Shaping a nanobody against a DUF4286 protein

The surface this nanobody covers is mostly a face of beta strands, bordered by a loop and helices, and it mixes hydrophobic side chains with polar and charged ones. The target is a DUF4286 domain-containing protein from the Bacteroidota/Chlorobiota group. All structures and binding effects here are computed predictions, not laboratory measurements.

Target sequence: MLSYNVTINVDDSVHDEWLDWMTSEHIPDVISTRCFKNYSMHRMLSPEPEEGTTYVIQYICDNVEDYERYQIEHAAILQNAHKEKFGGKFTAIRSLMEEV

Starting nanobody: DVQLVESGGGLVQPGGSLRLSCAASGRSISGDTMGWFRQAPGKEREFVVAISSNGAWADAVSLEGRFTISRDNAKNTVYLQINSLRPEDTAVYYCASARDINWLYWFLPKEYDYWGQGTLVTVSS

Modelled complex:
Amino acid sequence: MLSYNVTINVDDSVHDEWLDWMTSEHIPDVISTRCFKNYSMHRMLSPEPEEGTTYVIQYICDNVEDYERYQIEHAAILQNAHKEKFGGKFTAIRSLMEEV
Amino acid sequence: DVQLVESGGGLVQPGGSLRLSCAASGRSISGDTMGWFRQAPGKEREFVVAISSNGAWADAVSLEGRFTISRDNAKNTVYLQINSLRPEDTAVYYCASARDINWLYWFLPKEYDYWGQGTLVTVSS
């Protein structure tokens, strides 16, 4: 079982619009690719960021092949949609982990 | 106790590729989190990519997957493969290590105990 994690810091100026878009449009689009079986989203309380608000989104997939399919077929389009709408107002770190 | 020496920097053309090495000495880095950071002139040190002792990894999404970290514990070395180089990738690249960093904090330079002196990558147009 793999966890594909995205840690996002979002600027205060777009926070409410971004959160609404993220939960109502972007995450559903990621899930609709059928590469991930579920997700969780949390606001990071510690450490507090110097600016903005930090969220961690975890997408769970069964195997590396599903993760690789997402990266090859979908990631660029979905990341570009995020960048086109909110570019300059967020930063993101991704990570991949395996349950042991 | 650990010394890190980066190599492989140089002048490259846009669209090119480069592989950086970080050779460690003094002790084994097999139990460490290893990271690559970069610093362009006049900018703060920026997170590029990291890998844990068991192969979990993280990268900056803005770099569009062009940067890949790998480790060879038998050689006590980590690598940074840089593809599709752009002028904005021009920076001094630093290798860093620490034991037992929580994955949530891998992007923070303050979490790393040991640093190399850096290797310069220049991408000319």
């Amino acid at each position: 079982m793999l966890s594909y994690n995205v840690t996002i810091n979002v600027d205060d100026s777009v926070h409410d619009e971004w959160l609404d878009w993220m939960t109502s449009e972007h995450i559903p689009d990621v899930i609709s690719t059928r590469c991930f079986k579920n997700y969780s989203m949390h606001r990071m309380l510690s450490p507090e960021p110097e600016e903005g608000t930090t969220y961690v989104i975890q997408y769970i997939c069964d195997n590396v092949e599903d993760y690789e399919r997402y990266q090859i077929e979908h990631a660029a389009i979905l990341q570009n949609a995020h960048k086109e709408k909110f570019g300059g107002k967020f930063t993101a770190i991704r990570s991949l982990m395996e349950e042991v | 106790d650990v010394q890190l020496v980066e190599s492989g920097g140089g002048l490259v053309q846009p669209g090119g590729s480069l592989r950086l090495s970080c050779a460690a000495s003094g002790r084994s880095i097999s139990g460490d989190t290893m990271g690559w950071f970069r610093q362009a002139p006049g900018k703060e040190r920026e997170f590029v990519v990291a890998i844990s002792s068991n192969g979990a990894w993280a990268d900056a999404v803005s770099l569009e997957g062009r940067f890949t970290i790998s480790r060879d514990n038998a050689k006590n070395t980590v690598y940074l493969q840089i593809n599709s180089l752009r002028p904005e990738d021009t920076a001094v690249y630093y290798c860093a290590s620490a034991r037992d960093i929580n994955w949530l904090y891998w992007f923070l330079p303050k979490e790393y105990d040991y640093w190399g002196q850096g290797t310069l990558v220049t991408v000319s147009s």

Residues are numbered sequentially along each chain, not by an antibody scheme. All substitutions are in the binder. Each candidate is built on and compared with the baseline, the best design so far.

What does D59F/F107Y do? In the binder's CDR2 loop, Asp59 lies against target Arg94, forming a salt bridge and a backbone hydrogen bond. Phe107, in CDR3, rests on target Ile93.

Prediction: Affinity decreases sharply, and no reliable binding arrangement emerges. Losing the charge pair is a plausible cause, but this candidate cannot separate the two substitutions.

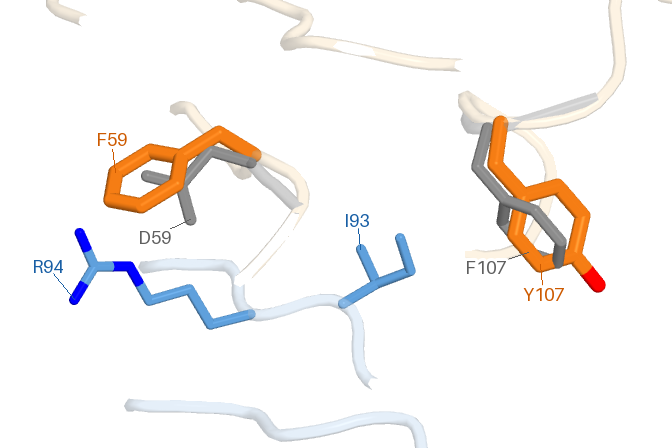
D59F/F107Y overlaid on the baseline pose near target Ile93 and Arg94, with old side chains gray, new ones orange and target residues blue. Throughout, dashed lines are the polar contacts of just the one model drawn; the text goes by what most predictions agree on, which may be fewer bonds.

How does D59N/W103Y fare? Asparagine keeps the shape of binder Asp59 without its charge. Trp103, in CDR3, spans target Asn5, Val56 and Met97.

Prediction: This is expected to be a much weaker binder, with an uncertain placement. Asparagine cannot form the salt bridge and tyrosine offers a smaller ring, so either could be responsible.

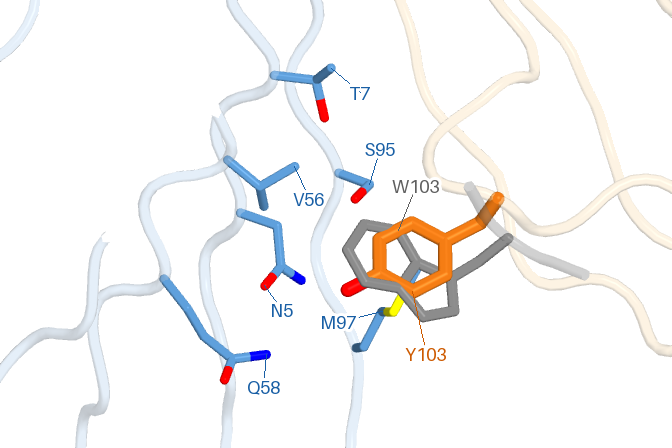
W103Y with target Asn5, Thr7, Val56, Gln58, Ser95 and Met97.

What about F107Y alone? It adds a hydroxyl to the binder ring that meets target Ile93.

Prediction: Affinity is about the same, so the baseline stays. Tyrosine keeps the Ile93 contact and also reaches target Thr7. This tolerance points to D59F as the likely problem in the earlier pair.

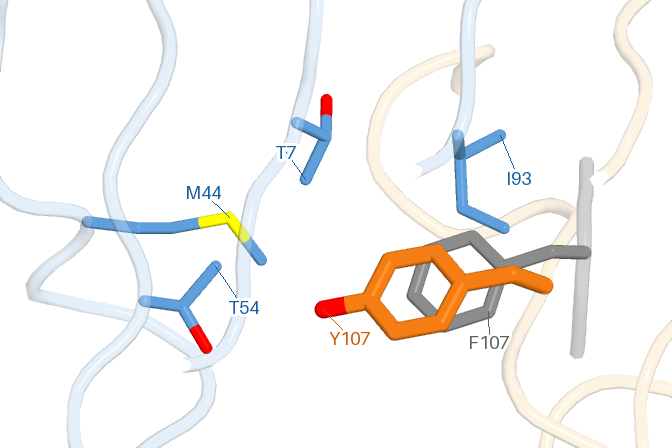
F107Y with target Thr7, Met44, Thr54 and Ile93.

What follows from W57V? Binder Trp57, in CDR2, leans on target Arg94 and Leu96 and shares a backbone hydrogen bond with Leu96.

Prediction: Affinity decreases, and the complex cannot be modelled with confidence. Valine could still make the backbone bond, but probably covers too little of those long side chains.

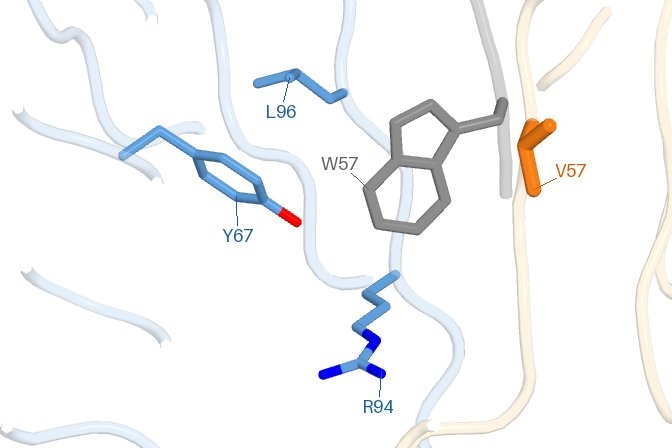
W57V with target Tyr67, Arg94 and Leu96.

What is the effect of A56G? It removes the methyl group of binder Ala56, a CDR2 residue touching target Met97.

Prediction: This is expected to be a stronger binder, and it becomes the baseline. Gly56 only grazes target Leu96, so contacts do not explain the gain. Glycine's backbone freedom may help the loop settle.

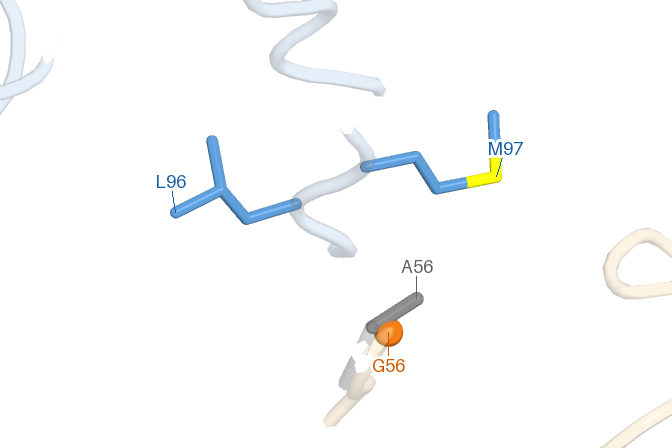
A56G with target Leu96 and Met97.

How does F107Y/P109E compare? Binder Phe107 touches target Ile93, while Pro109, further along CDR3, has no lasting target contact.

Prediction: Affinity increases, and both substitutions are carried forward. Tyr107 meets target Thr7 and Ile93, Glu109 makes no persistent contact, and binder Leu108 now reaches target Pro47. Since F107Y alone was neutral on the earlier baseline, replacing proline may let the loop adjust, although P109E is never tested separately.

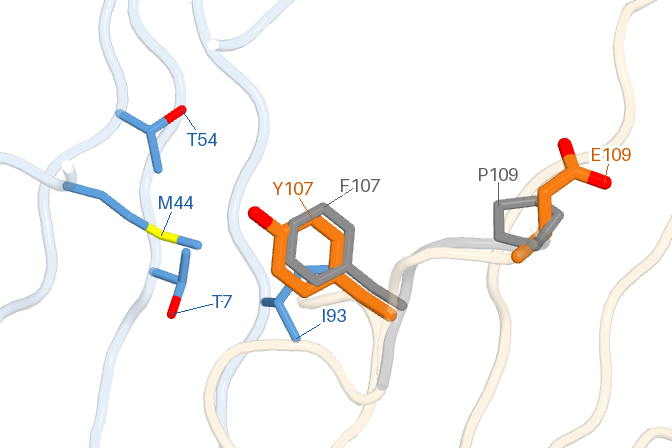
F107Y/P109E with target Thr7, Met44, Thr54 and Ile93.

What happens with L108T? Binder Leu108, which lies against Pro47 in the target's loop, becomes smaller and more polar.

Prediction: A large decrease in affinity follows. Thr108 has no stable contact. Binder Leu104 also loses target Val56, binder Tyr107 loses target Thr7, and binder Tyr105 loses a hydrogen bond to the backbone of target Ser46. Leucine may help seat CDR3 as a whole.

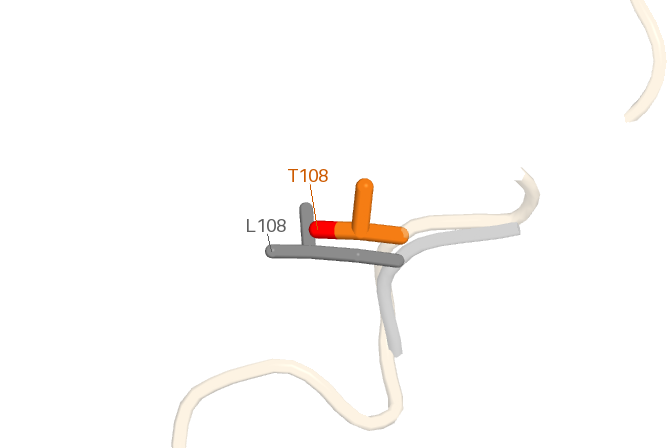
L108T, with the baseline binder overlaid on the new pose and no target residue near enough to draw.

What does L104Y do? It puts a hydroxyl-bearing ring in place of binder Leu104, a CDR3 residue contacting target Val56.

Prediction: The candidate is expected to be a weaker binder. Tyrosine leaves Val56 and only brushes target Met44, suggesting that a flat ring fits here less well than branched leucine.

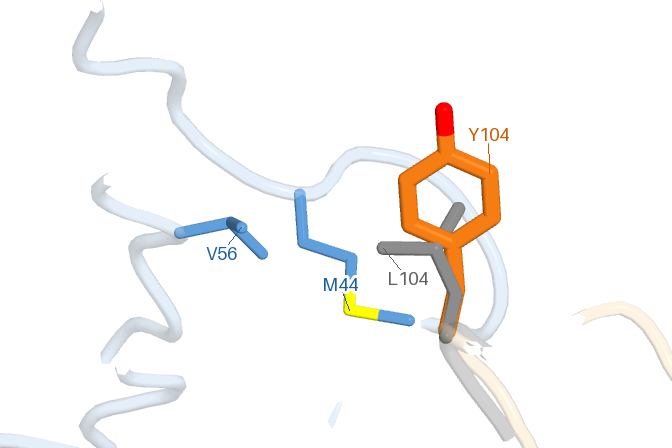
L104Y with target Met44 and Val56.

How does Y105H fare? Binder Tyr105, in CDR3, sits against target Met44 and Pro47 and hydrogen-bonds to the Ser46 backbone.

Prediction: Affinity decreases greatly. The nanobody adopts another pose, with His105 making only slight contact with target Glu51. The shorter, more polar ring probably cannot supply both the hydrophobic contact and the hydrogen bond.

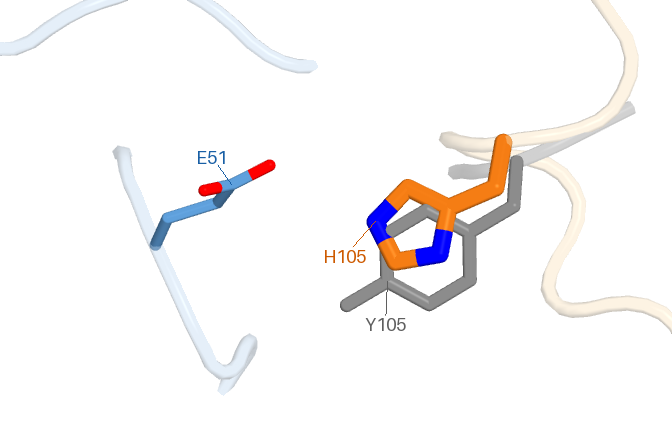
Y105H near target Glu51, with the baseline binder overlaid on the new pose.

What about D59T? A small neutral side chain replaces binder Asp59, the salt-bridge partner of target Arg94.

Prediction: A much weaker binder is expected, and its position on the target is unresolved. This substitution isolates position 59 and, like phenylalanine and asparagine there, fits the inference that the negative charge matters.

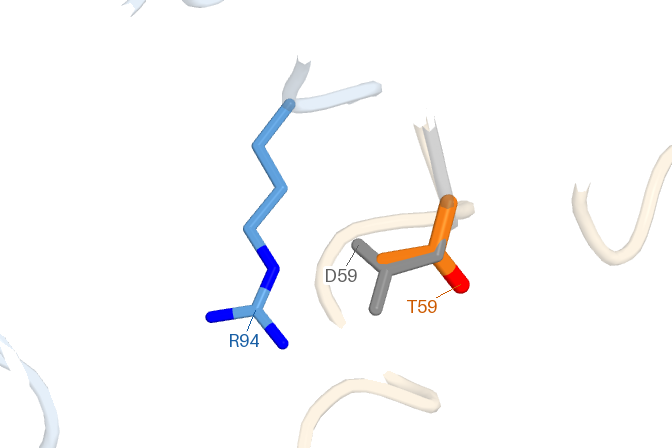
D59T overlaid on the baseline pose beside target Arg94.

What comes of A58L? It enlarges binder Ala58, which faces target Ser95 from CDR2.

Prediction: Affinity decreases steeply, with no dependable model of the complex. Both neighbours of Ala58 bond to the target's backbone, so the chains run close together and probably leave no room for leucine.

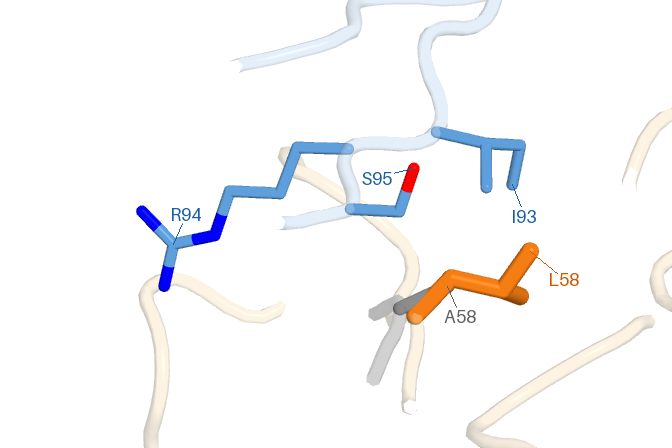
A58L with target Ile93, Arg94 and Ser95.

How does L108N compare? An amide of similar size replaces binder Leu108, the partner of target Pro47.

Prediction: This is expected to be a far weaker binder. The pose changes and Asn108 holds no lasting contact. Together with the threonine result, this suggests that the position needs a hydrophobic side chain.

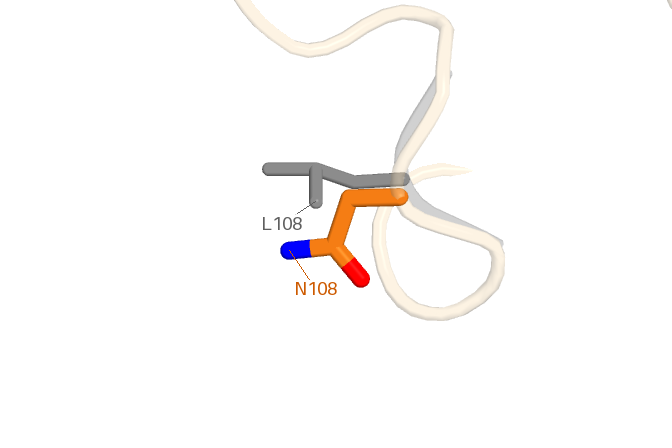
L108N, with the baseline binder overlaid on the new pose and no target residue within drawing range.

What does D59P/Y105F do? Binder Asp59 pairs with target Arg94 through both charge and backbone, while binder Tyr105 touches target Met44 and Pro47 and bonds to Ser46.

Prediction: Affinity decreases heavily, and no trustworthy pose is found. Proline lacks both the charge and a backbone NH, and phenylalanine lacks the hydroxyl. Earlier results make position 59 suspect, leaving the effect of Y105F unknown.

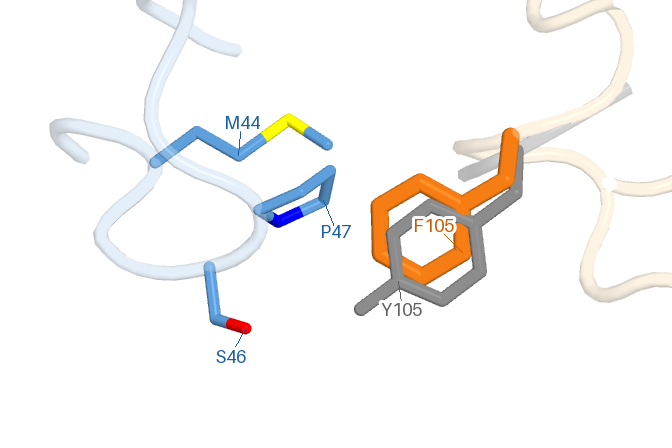
Y105F overlaid on the baseline pose near target Met44, Ser46 and Pro47.

What is the effect of Y107I? It exchanges the binder ring spanning target Thr7 and Ile93 for a branched aliphatic side chain.

Prediction: The decrease in affinity is large. Ile107 keeps only Ile93. Binder Leu104 gains target Met44, but binder Trp103 loses target Gln58, and binder Tyr105 loses Met44 and its bond to Ser46. A ring here, whether phenylalanine or tyrosine, seems to brace the surrounding loop.

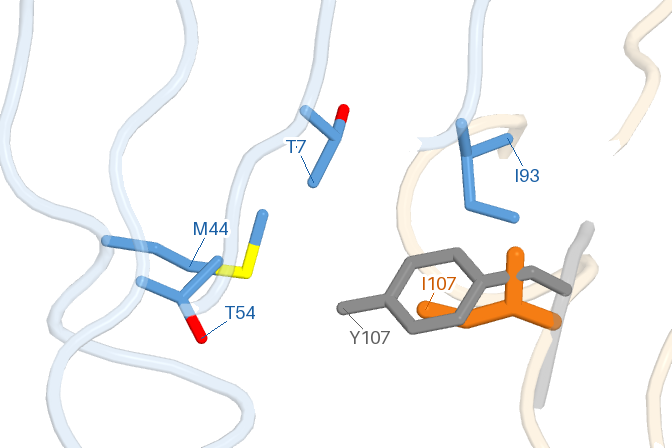
Y107I with target Thr7, Met44, Thr54 and Ile93.

What happens with G55R? It adds a long, positive side chain at binder Gly55, a CDR2 position with no regular target contact.

Prediction: A stronger binder is expected, and this becomes the baseline. Arg55 makes no steady contact either, so contacts leave the gain unexplained. Longer-range attraction to nearby target Glu98 is one possibility.

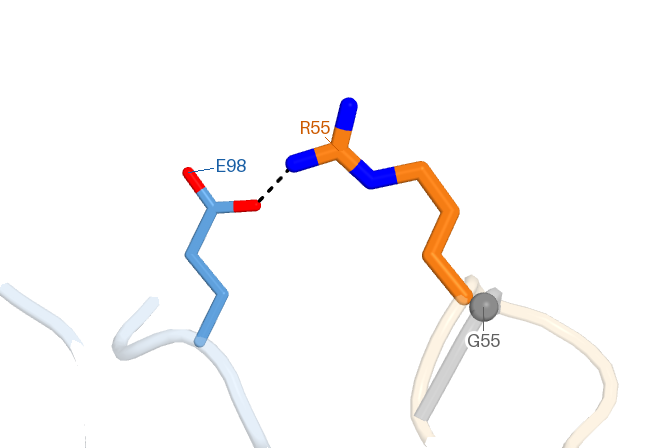
G55R with target Glu98.

How does L104F fare? Binder Leu104, which meets target Val56, becomes an aromatic residue without a hydroxyl.

Prediction: Affinity decreases, so the baseline stays. Phe104 contacts target Met44 instead of Val56. Tyrosine shifted similarly, which suggests that the ring's size or shape is the difficulty.

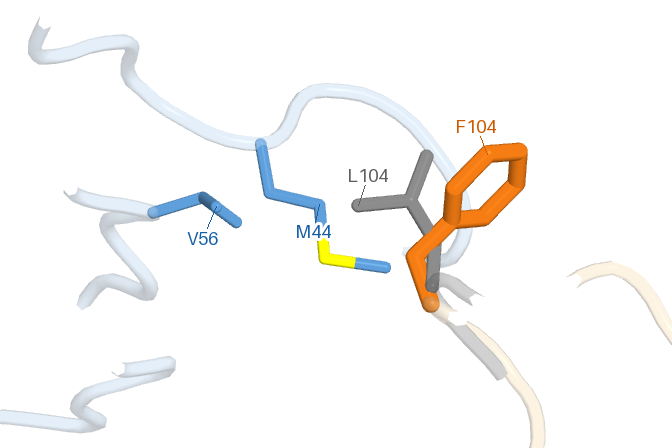
L104F with target Met44 and Val56.

The best design overall carries G55R/A56G/F107Y/P109E. It is expected to be a much stronger binder than the starting nanobody, and its interface is modelled with confidence.

Final nanobody: DVQLVESGGGLVQPGGSLRLSCAASGRSISGDTMGWFRQAPGKEREFVVAISSNRGWADAVSLEGRFTISRDNAKNTVYLQINSLRPEDTAVYYCASARDINWLYWYLEKEYDYWGQGTLVTVSS

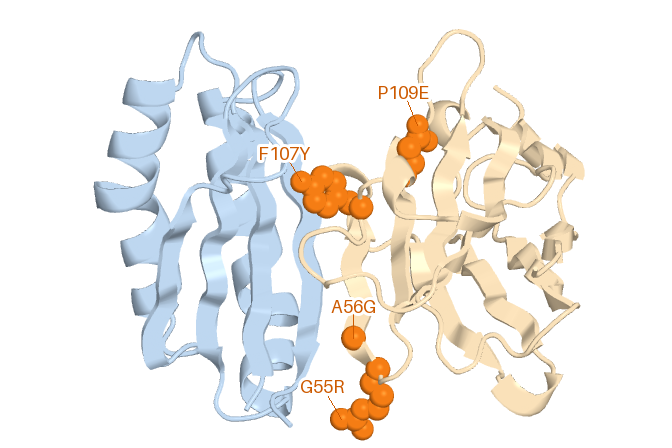
The whole final complex, with the target pale blue, the binder pale orange and side chains that differ from the start as orange spheres.

What does this target want from a binder? Along the target strand from Ala92 to Met97, the predictions favor backbone pairing by binder positions 57, 59 and 61, with a broad tryptophan at 57, a small alanine at 58 and a negative aspartate at 59 facing target Arg94. Three binder framework residues also contribute in the final model, though none was varied: Phe47 meets target Ile93, Val61 nestles among target Gln79 and Ala92 to Arg94, and Glu64 forms a salt bridge with target Lys83.

In the binder's CDR3, the predictions favor leucine at 104 against target Val56, tyrosine at 105 against the target's Met44 to Pro47 loop, an aromatic ring at 107 over target Ile93, and hydrophobic leucine at 108 beside target Pro47. Binder Trp103 covers a wide patch, but was never changed alone.

The modelled gains all involve binder positions with little direct contact in the final design: arginine at 55, glycine at 56, and glutamate at 109 together with tyrosine at 107. The predictions argue against neutralizing position 59, enlarging 58, shrinking 57 or 105, placing a ring at 104, removing the ring at 107, or making 108 polar.